Q: What is the target, and where is the site?

A: It is a bacterial toxin of the RelE/ParE family, from a type II toxin-antitoxin system. The site spans a helical face, an N-terminal strand and a stretch near the C-terminus. All structures and binding effects here are computed, not measured.

Q: The target sequence is: MPETRVIFFQDDRGEVPVLKWLNKLLKQDRKGYANCIARIEQLAEYGFELRRPAADFLRDGIYELRAKHIRVQYRILYFFHGQNVVILAHAIIKEDNQVPEREIDLALTYKNLFILNSEVHTYIESEEETDEEN

The starting nanobody is: QVQLQESGGGLVQAGGSLRLSCAASGRTISNFRVGWYRQAPGKERELVATIYKEDATYYADSVRGRFTIARDNAKNTVYLQMNSLNPEDTAVYYCNAGKSGTFSPGGPHYWGQGTQVTVSS

Predicted structure:
């Protein structure tokens, strides 16, 4: 079975919203961070086969990846590019019964940008940057 | 370039304990994601436990409360302490380490050769 490639969306300024959000979460809630990363790894393994309770469809091709720690619920909004690629677009801490419409709209904006020029909006980790973190 | 060497596997009776080691050479792995995976004959490889940067940890439900993953940066080594072992834990255990916190399946990561754990009843 082909693995699903998981890609972080990169915006026009070079920022990587989901990665930035994950780095902040790491400092605030290590268990929440670990649970989110484990869900991303499951998404890479199962792709479009991933179902409730780990993932669900929202609208307009935007899906939610679900994680939690204690009472804090996390959502990572993503979309598919073909059958074997997933783009992580936007992440939130869910405070209401539903993901707010504005958050879905932001993810959809990122999806539309990616469709127009996927190479510009694909985050690629550099070898040089990785070495500096060691 | 990172090379990973697992050790600590062996034969143990049910209820026993083992500690697996994943020793890295070539580069420090203090900021790497390091995970333990296992694969029994005829079964798919499964994630067992992962330690992330800043020592955030994740455990599969099947091992939660019995296994503990820990990092020793002074020895550039990650350990998996396995307690209360049962025959279903029998598998080849593999260590996997990825640079930085990136989790793309196509990103650079390294695998060890594996160490056999056999739990007899």
């Amino acid at each position: 079975m082909p693995e699903t490639r998981v890609i972080f969306f990169q915006d026009d300024r070079g920022e990587v919203p989901v990665l930035k959000w994950l780095n902040k979460l790491l400092k605030q809630d290590r268990k929440g961070y670990a649970n989110c990363i484990a869900r991303i790894e499951q998404l890479a393994e199962y792709g479009f086969e991933l179902r409730r309770p780990a993932a669900d469809f929202l609208r307009d091709g935007i899906y939610e990846l679900r994680a939690k720690h204690i009472r804090v619920q996390y959502r990572i909004l993503y979309f598919f590019h073909g059958q074997n690629v997933v783009i992580l677009a936007h992440a939130i801490i869910k405070e209401d019964n539903q993901v707010p419409e504005r958050e879905i709209d932001l993810a959809l904006t990122y999806k539309n940008l990616f469709i127009l020029n996927s190479e510009v909006h694909t985050y690629i980790e550099s070898e040089e940057e990785t070495d500096e973190e060691n | 370039q990172v090379q990973l060497q697992e050790s600590g596997g062996g034969l143990v009776q049910a209820g026993g304990s083992l500690r697996l080691s994943c020793a890295a050479s070539g580069r420090t792995i203090s900021n790497f994601r390091v995970g333990w995976y296992r694969q029994a004959p005829g079964k798919e490889r499964e994630l067992v436990a992962t330690i992330y940067k800043e020592d955030a940890t994740y455990y599969a439900d099947s091992v939660r409360g019995r296994f503990t993953i820990a990092r020793d940066n002074a020895k550039n080594t990650v350990y998996l302490q396995m307690n209360s072992l049962n025959p279903e834990d029998t598998a080849v255990y593999y260590c996997n380490a990825g640079k930085s916190g990136t989790f793309s399946p196509g990103g650079p990561h390294y695998w060890g050769q594996g160490t056999q754990v056999t739990v007899s009843s």

How are changes described?

A: Each mutant carries swaps in the nanobody and is compared with the parent, the best design so far. Numbering is sequential along each chain. The starting nanobody has no reliably modelled pose.

Q: What does G101Y do in CDR3?

A: The predicted effect is strongly positive, making this the parent. Where glycine offers no side chain, tyrosine packs against target F8, L19, Y33, I37 and E125 and hydrogen-bonds to N23 and Y33, while its backbone bonds to E125. The ring probably anchors the loop in a largely hydrophobic patch.

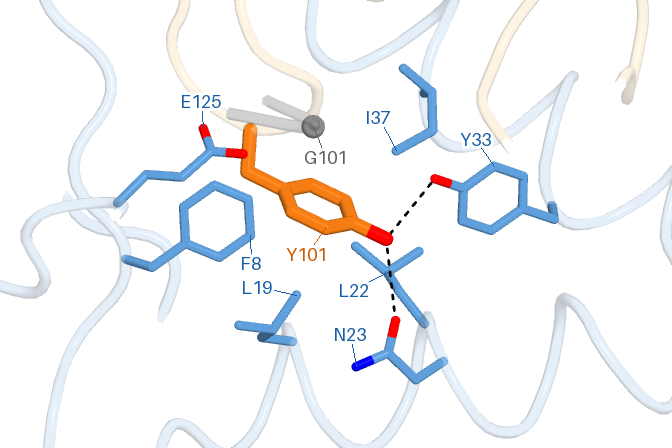
G101Y near target F8, L19, Y33 and I37, with the old binder laid onto the new pose (old side chain gray, new orange, target blue). Only one of the repeated predictions is pictured each time, with dashes for its possible hydrogen bonds; only those that persist from model to model count as bonds in the text.

Q: And D55E in CDR2?

A: The predicted effect is neutral, so the parent stays. Aspartate has no stable contact, and the longer glutamate only grazes target R30.

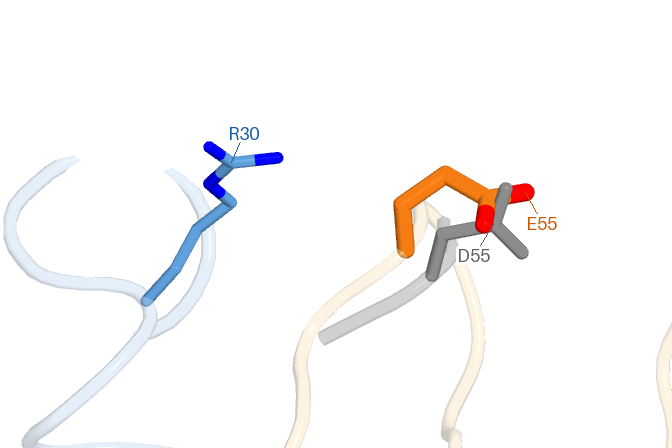
D55E beside target R30.

Q: What about S100K in CDR3?

A: It has a large negative predicted effect. The backbone hydrogen bond to target E125 disappears, and lysine merely brushes target Y33. Nanobody Y52 and K53 also lose contacts, suggesting that the long, charged side chain unsettles CDR2.

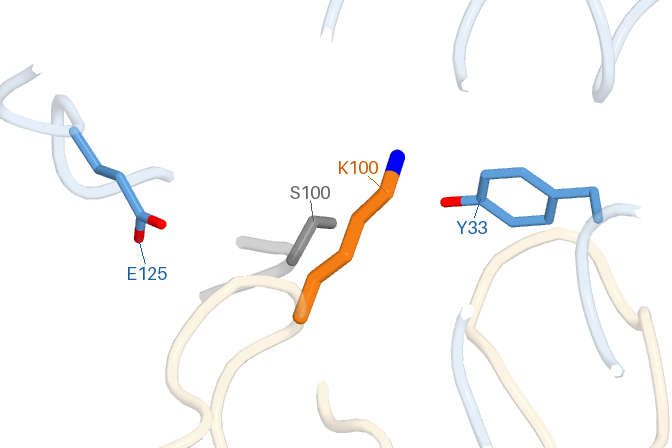
S100K with target Y33 and E125.

Q: How does R27V/S100G fare?

A: The prediction is negative. In CDR1, valine cannot keep arginine's salt bridge to target E127, and G100 loses the backbone bond to target E125. Either loss could matter.

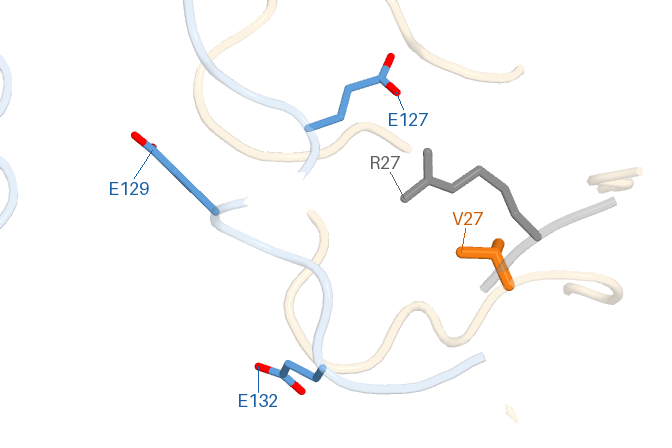
R27V near target E127, E129 and E132.

Q: And R27N/Y52S?

A: Here the predicted effect is strongly negative. The same salt bridge goes. In CDR2, Y52 packs on target Y33, A34 and I37 and hydrogen-bonds to E41, whereas little serine hardly reaches that helix.

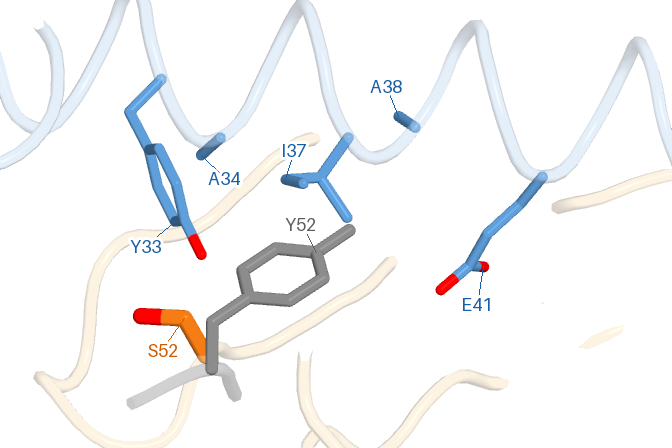
Y52S facing target Y33, A34, I37 and E41.

Q: What happens with R27L/T57S/S100K/Y101N?

A: A large negative effect is predicted, with no dependable pose. The swaps remove the R27 charge and the Y101 ring, restore the unfavorable lysine, and alter T57, whose backbone bonds to target K31 in the parent. Their shares cannot be separated.

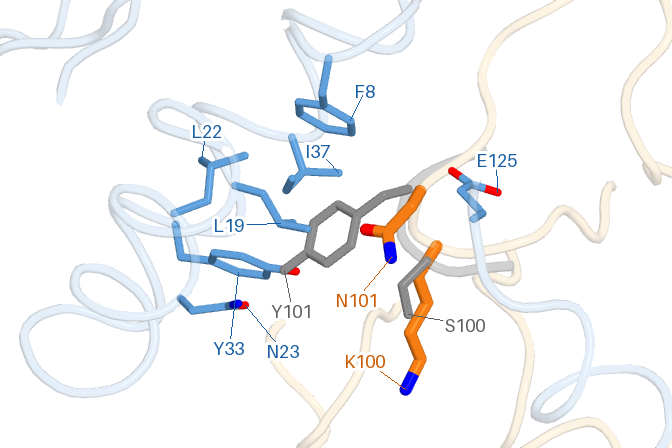
Y101N and S100K with target F8, L19, Y33, I37 and E125.

Q: What about Y59I/Y101S?

A: The predicted effect is sharply negative. CDR2 position 59 only skims target K31 either way. S101 hydrogen-bonds to target E125 but gives up all of tyrosine's packing, the likelier cause.

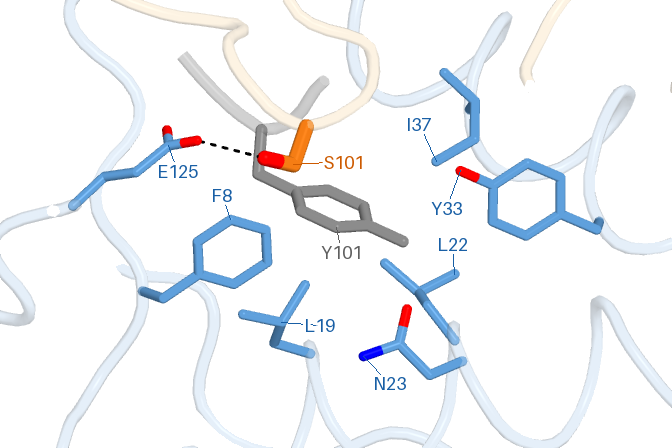
Y101S near target F8, L19, Y33, I37 and E125.

Q: And S100A/T102Y/P105R/H109R, all in CDR3?

A: Together they have a positive predicted effect and give the new parent. Positions 100 and 102 give up hydrogen bonds to target E125, and Y102 packs on target E41. R105 abandons proline's packing on target E3, T4 and R5, while previously idle position 109 forms a salt bridge with E3. Nanobody F103 gains a backbone-to-backbone bond with target V6. No single swap can take the credit.

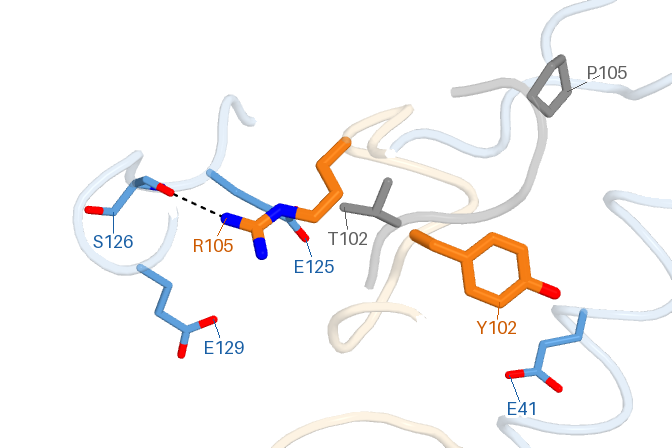
P105R and T102Y with target E41, E125, S126 and E129, the old binder laid onto the new pose.

Q: What does E54G/G98R do?

A: Its predicted effect is strongly negative. CDR2 position 54 loses packing on target L26 and a backbone bond to R30. In CDR3, R98 gains a salt bridge with target E41, but the pose moves and nanobody Y52 loses packing. A new charge pair need not compensate for a disturbed fit.

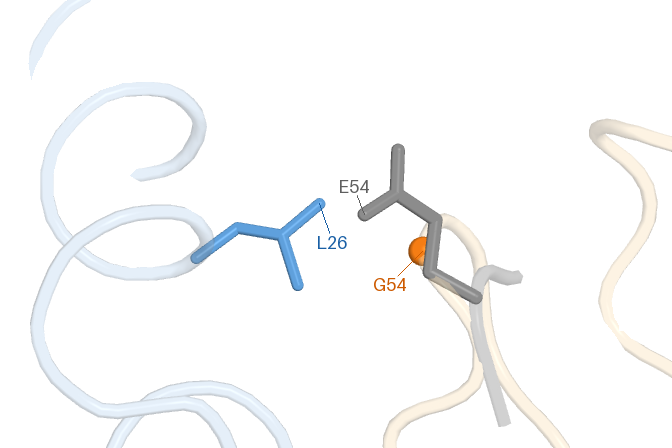
E54G beside target L26.

Q: And R27F/Y58D/Y101G/F103L?

A: The prediction is heavily negative, and no reliable pose emerges. R27 has no stable contact in this parent, but three packing rings vanish: Y58 from target A34, N35 and A38; Y101 from its patch; and F103 from target V6, F8, I40, E41 and A44. That probably strips away too much nonpolar contact.

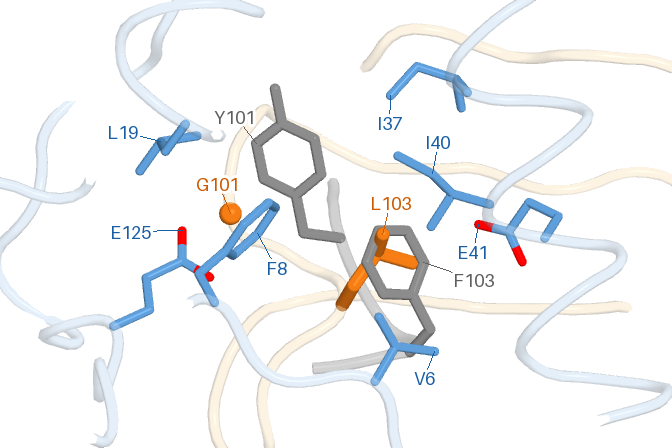
F103L and Y101G with target V6, F8, L19, I37 and I40.

Q: How about R33F/K99P?

A: The predicted effect is positive, and this mutant becomes the parent. CDR1 position 33 trades a salt bridge with target E41 for packing on hydrophobic I37. Position 99 barely meets the target either way, though proline may stiffen CDR3. Either swap could be responsible.

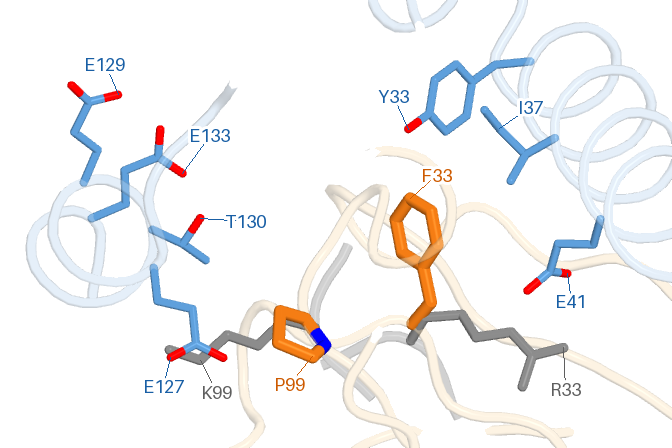
K99P and R33F near target I37, E41, E127 and T130.

Q: What does S104E do in CDR3?

A: A negative effect is predicted. Serine's backbone bonds to target R5 and V6, and it packs on F8. Glutamate only packs on R5, so its greater size may disrupt close pairing with the strand.

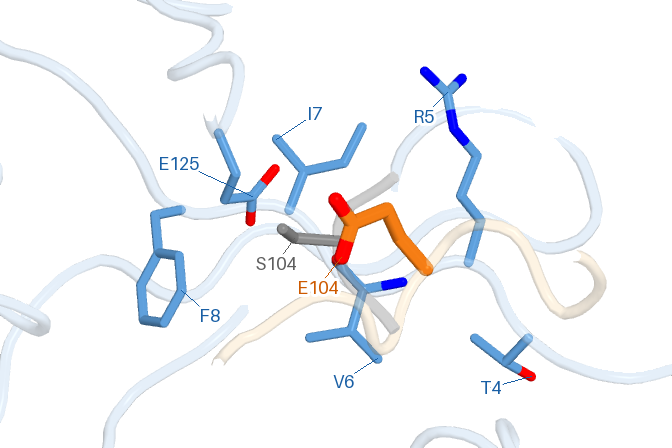
S104E along target R5, V6 and F8.

Q: And F33L?

A: The predicted effect is strongly negative. Leucine still packs on target I37, but nanobody Y52 loses its packing on target A34 and I37 and its hydrogen bond to E41. The flat ring may help position Y52.

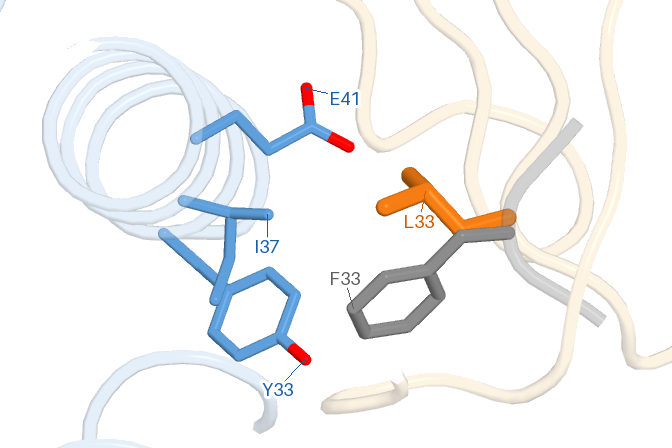
F33L with target Y33, I37 and E41.

Q: What about R27I/Y52H/Y59S/F103L?

A: This set has a large negative predicted effect. The pose shifts, and R27's salt bridges to target E127 and D131 disappear. H52 still packs but lacks tyrosine's hydrogen bonds, S59 loses a marginal contact, and L103 scarcely touches the strand. Blame cannot be assigned to one swap.

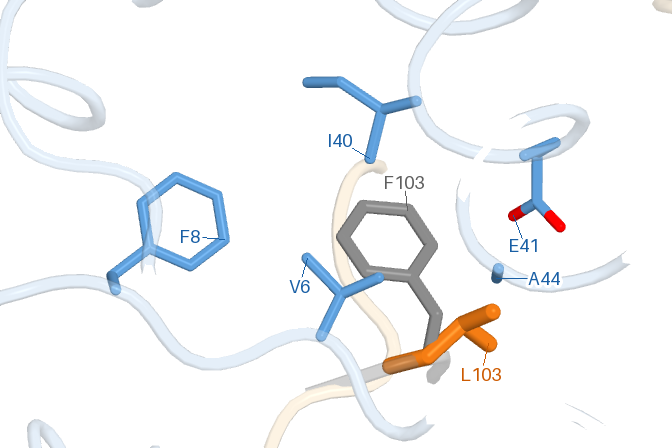
F103L near target V6, F8, I40 and E41.

Q: And Y52F/T57V/Y101S/S104T?

A: The prediction is strongly negative, with an altered pose. F52 keeps its packing but, lacking a hydroxyl, loses hydrogen bonds to target A38 and E41. V57 loses those to target K31, S101 vacates the hydrophobic patch, and T104 drops the bond to target V6. Any of these may contribute.

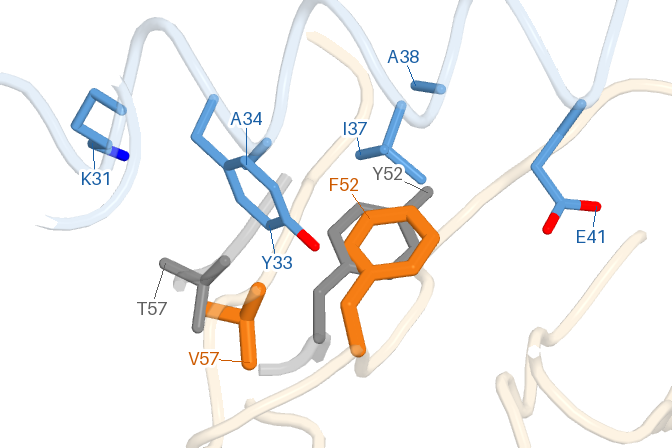
Y52F and T57V with target K31, A34, I37, A38 and E41.

Q: How does T28Y/N31V/Y52W/E54Y fare?

A: Its predicted effect is very negative, leaving no trustworthy pose. CDR1 residues T28 and N31 make little or no contact in the parent. Y52 and E54 sit against the target, where larger rings might crowd the interface.

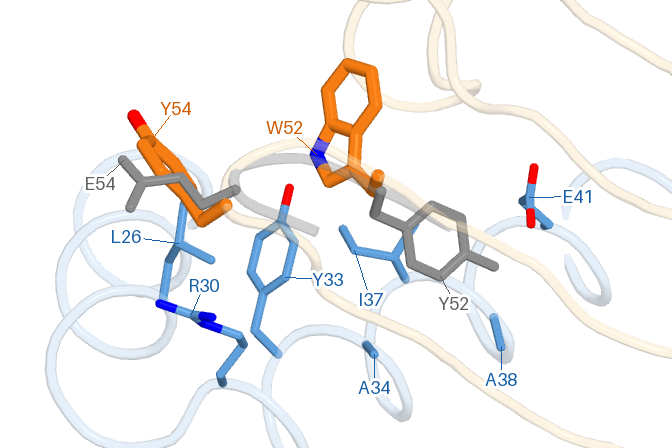
Y52W and E54Y near target L26, R30, I37 and E41, the variant laid onto the earlier design's pose.

Q: And F33A?

A: The effect is predicted to be negative. Alanine loses the packing on target I37, and nanobody Y102 loses its hydrogen bond to target E41, again suggesting that the ring supports its neighbors. The contacts do not clearly explain why leucine fares worse still.

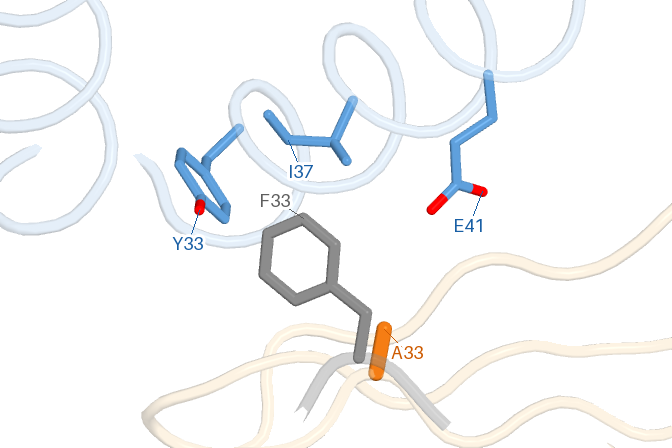
F33A with target Y33, I37 and E41.

Q: Which design is best overall?

A: It carries R33F/K99P/S100A/G101Y/T102Y/P105R/H109R, with a confidently modelled interface and a large predicted gain over the start.

Its sequence is: QVQLQESGGGLVQAGGSLRLSCAASGRTISNFFVGWYRQAPGKERELVATIYKEDATYYADSVRGRFTIARDNAKNTVYLQMNSLNPEDTAVYYCNAGPAYYFSRGGPRYWGQGTQVTVSS

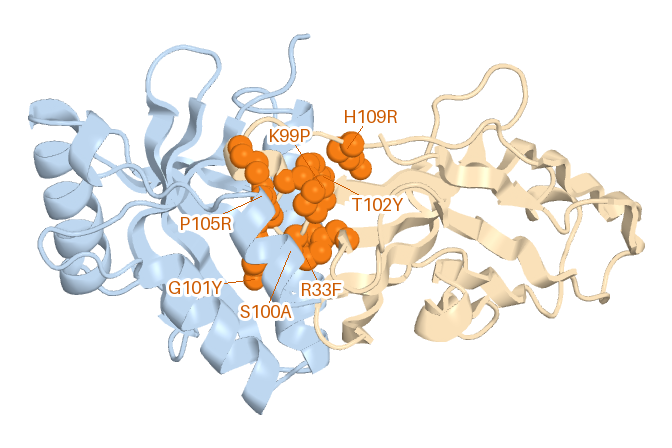
The final complex, target pale blue and nanobody pale orange, with side chains that differ from the start as orange spheres.

Q: What does this target want from a binder?

A: The predictions favor an aromatic core: nanobody Y101 against target F8, L19 and I37, F103 against V6, F8 and I40, F33 on I37, and Y52 and Y102 both packing on and hydrogen-bonding to E41. Support for Y101 and F33 comes from single swaps; the others change only in groups.

Around that core, they favor a small S104 whose backbone pairs with the target strand, CDR2 residues E54, T57 and Y58 along the helical face, and R27 and R105 toward the acidic C-terminal stretch. They disfavor shrinking the rings, lysine at 100, glutamate at 104, and new salt bridges that come at the cost of packing.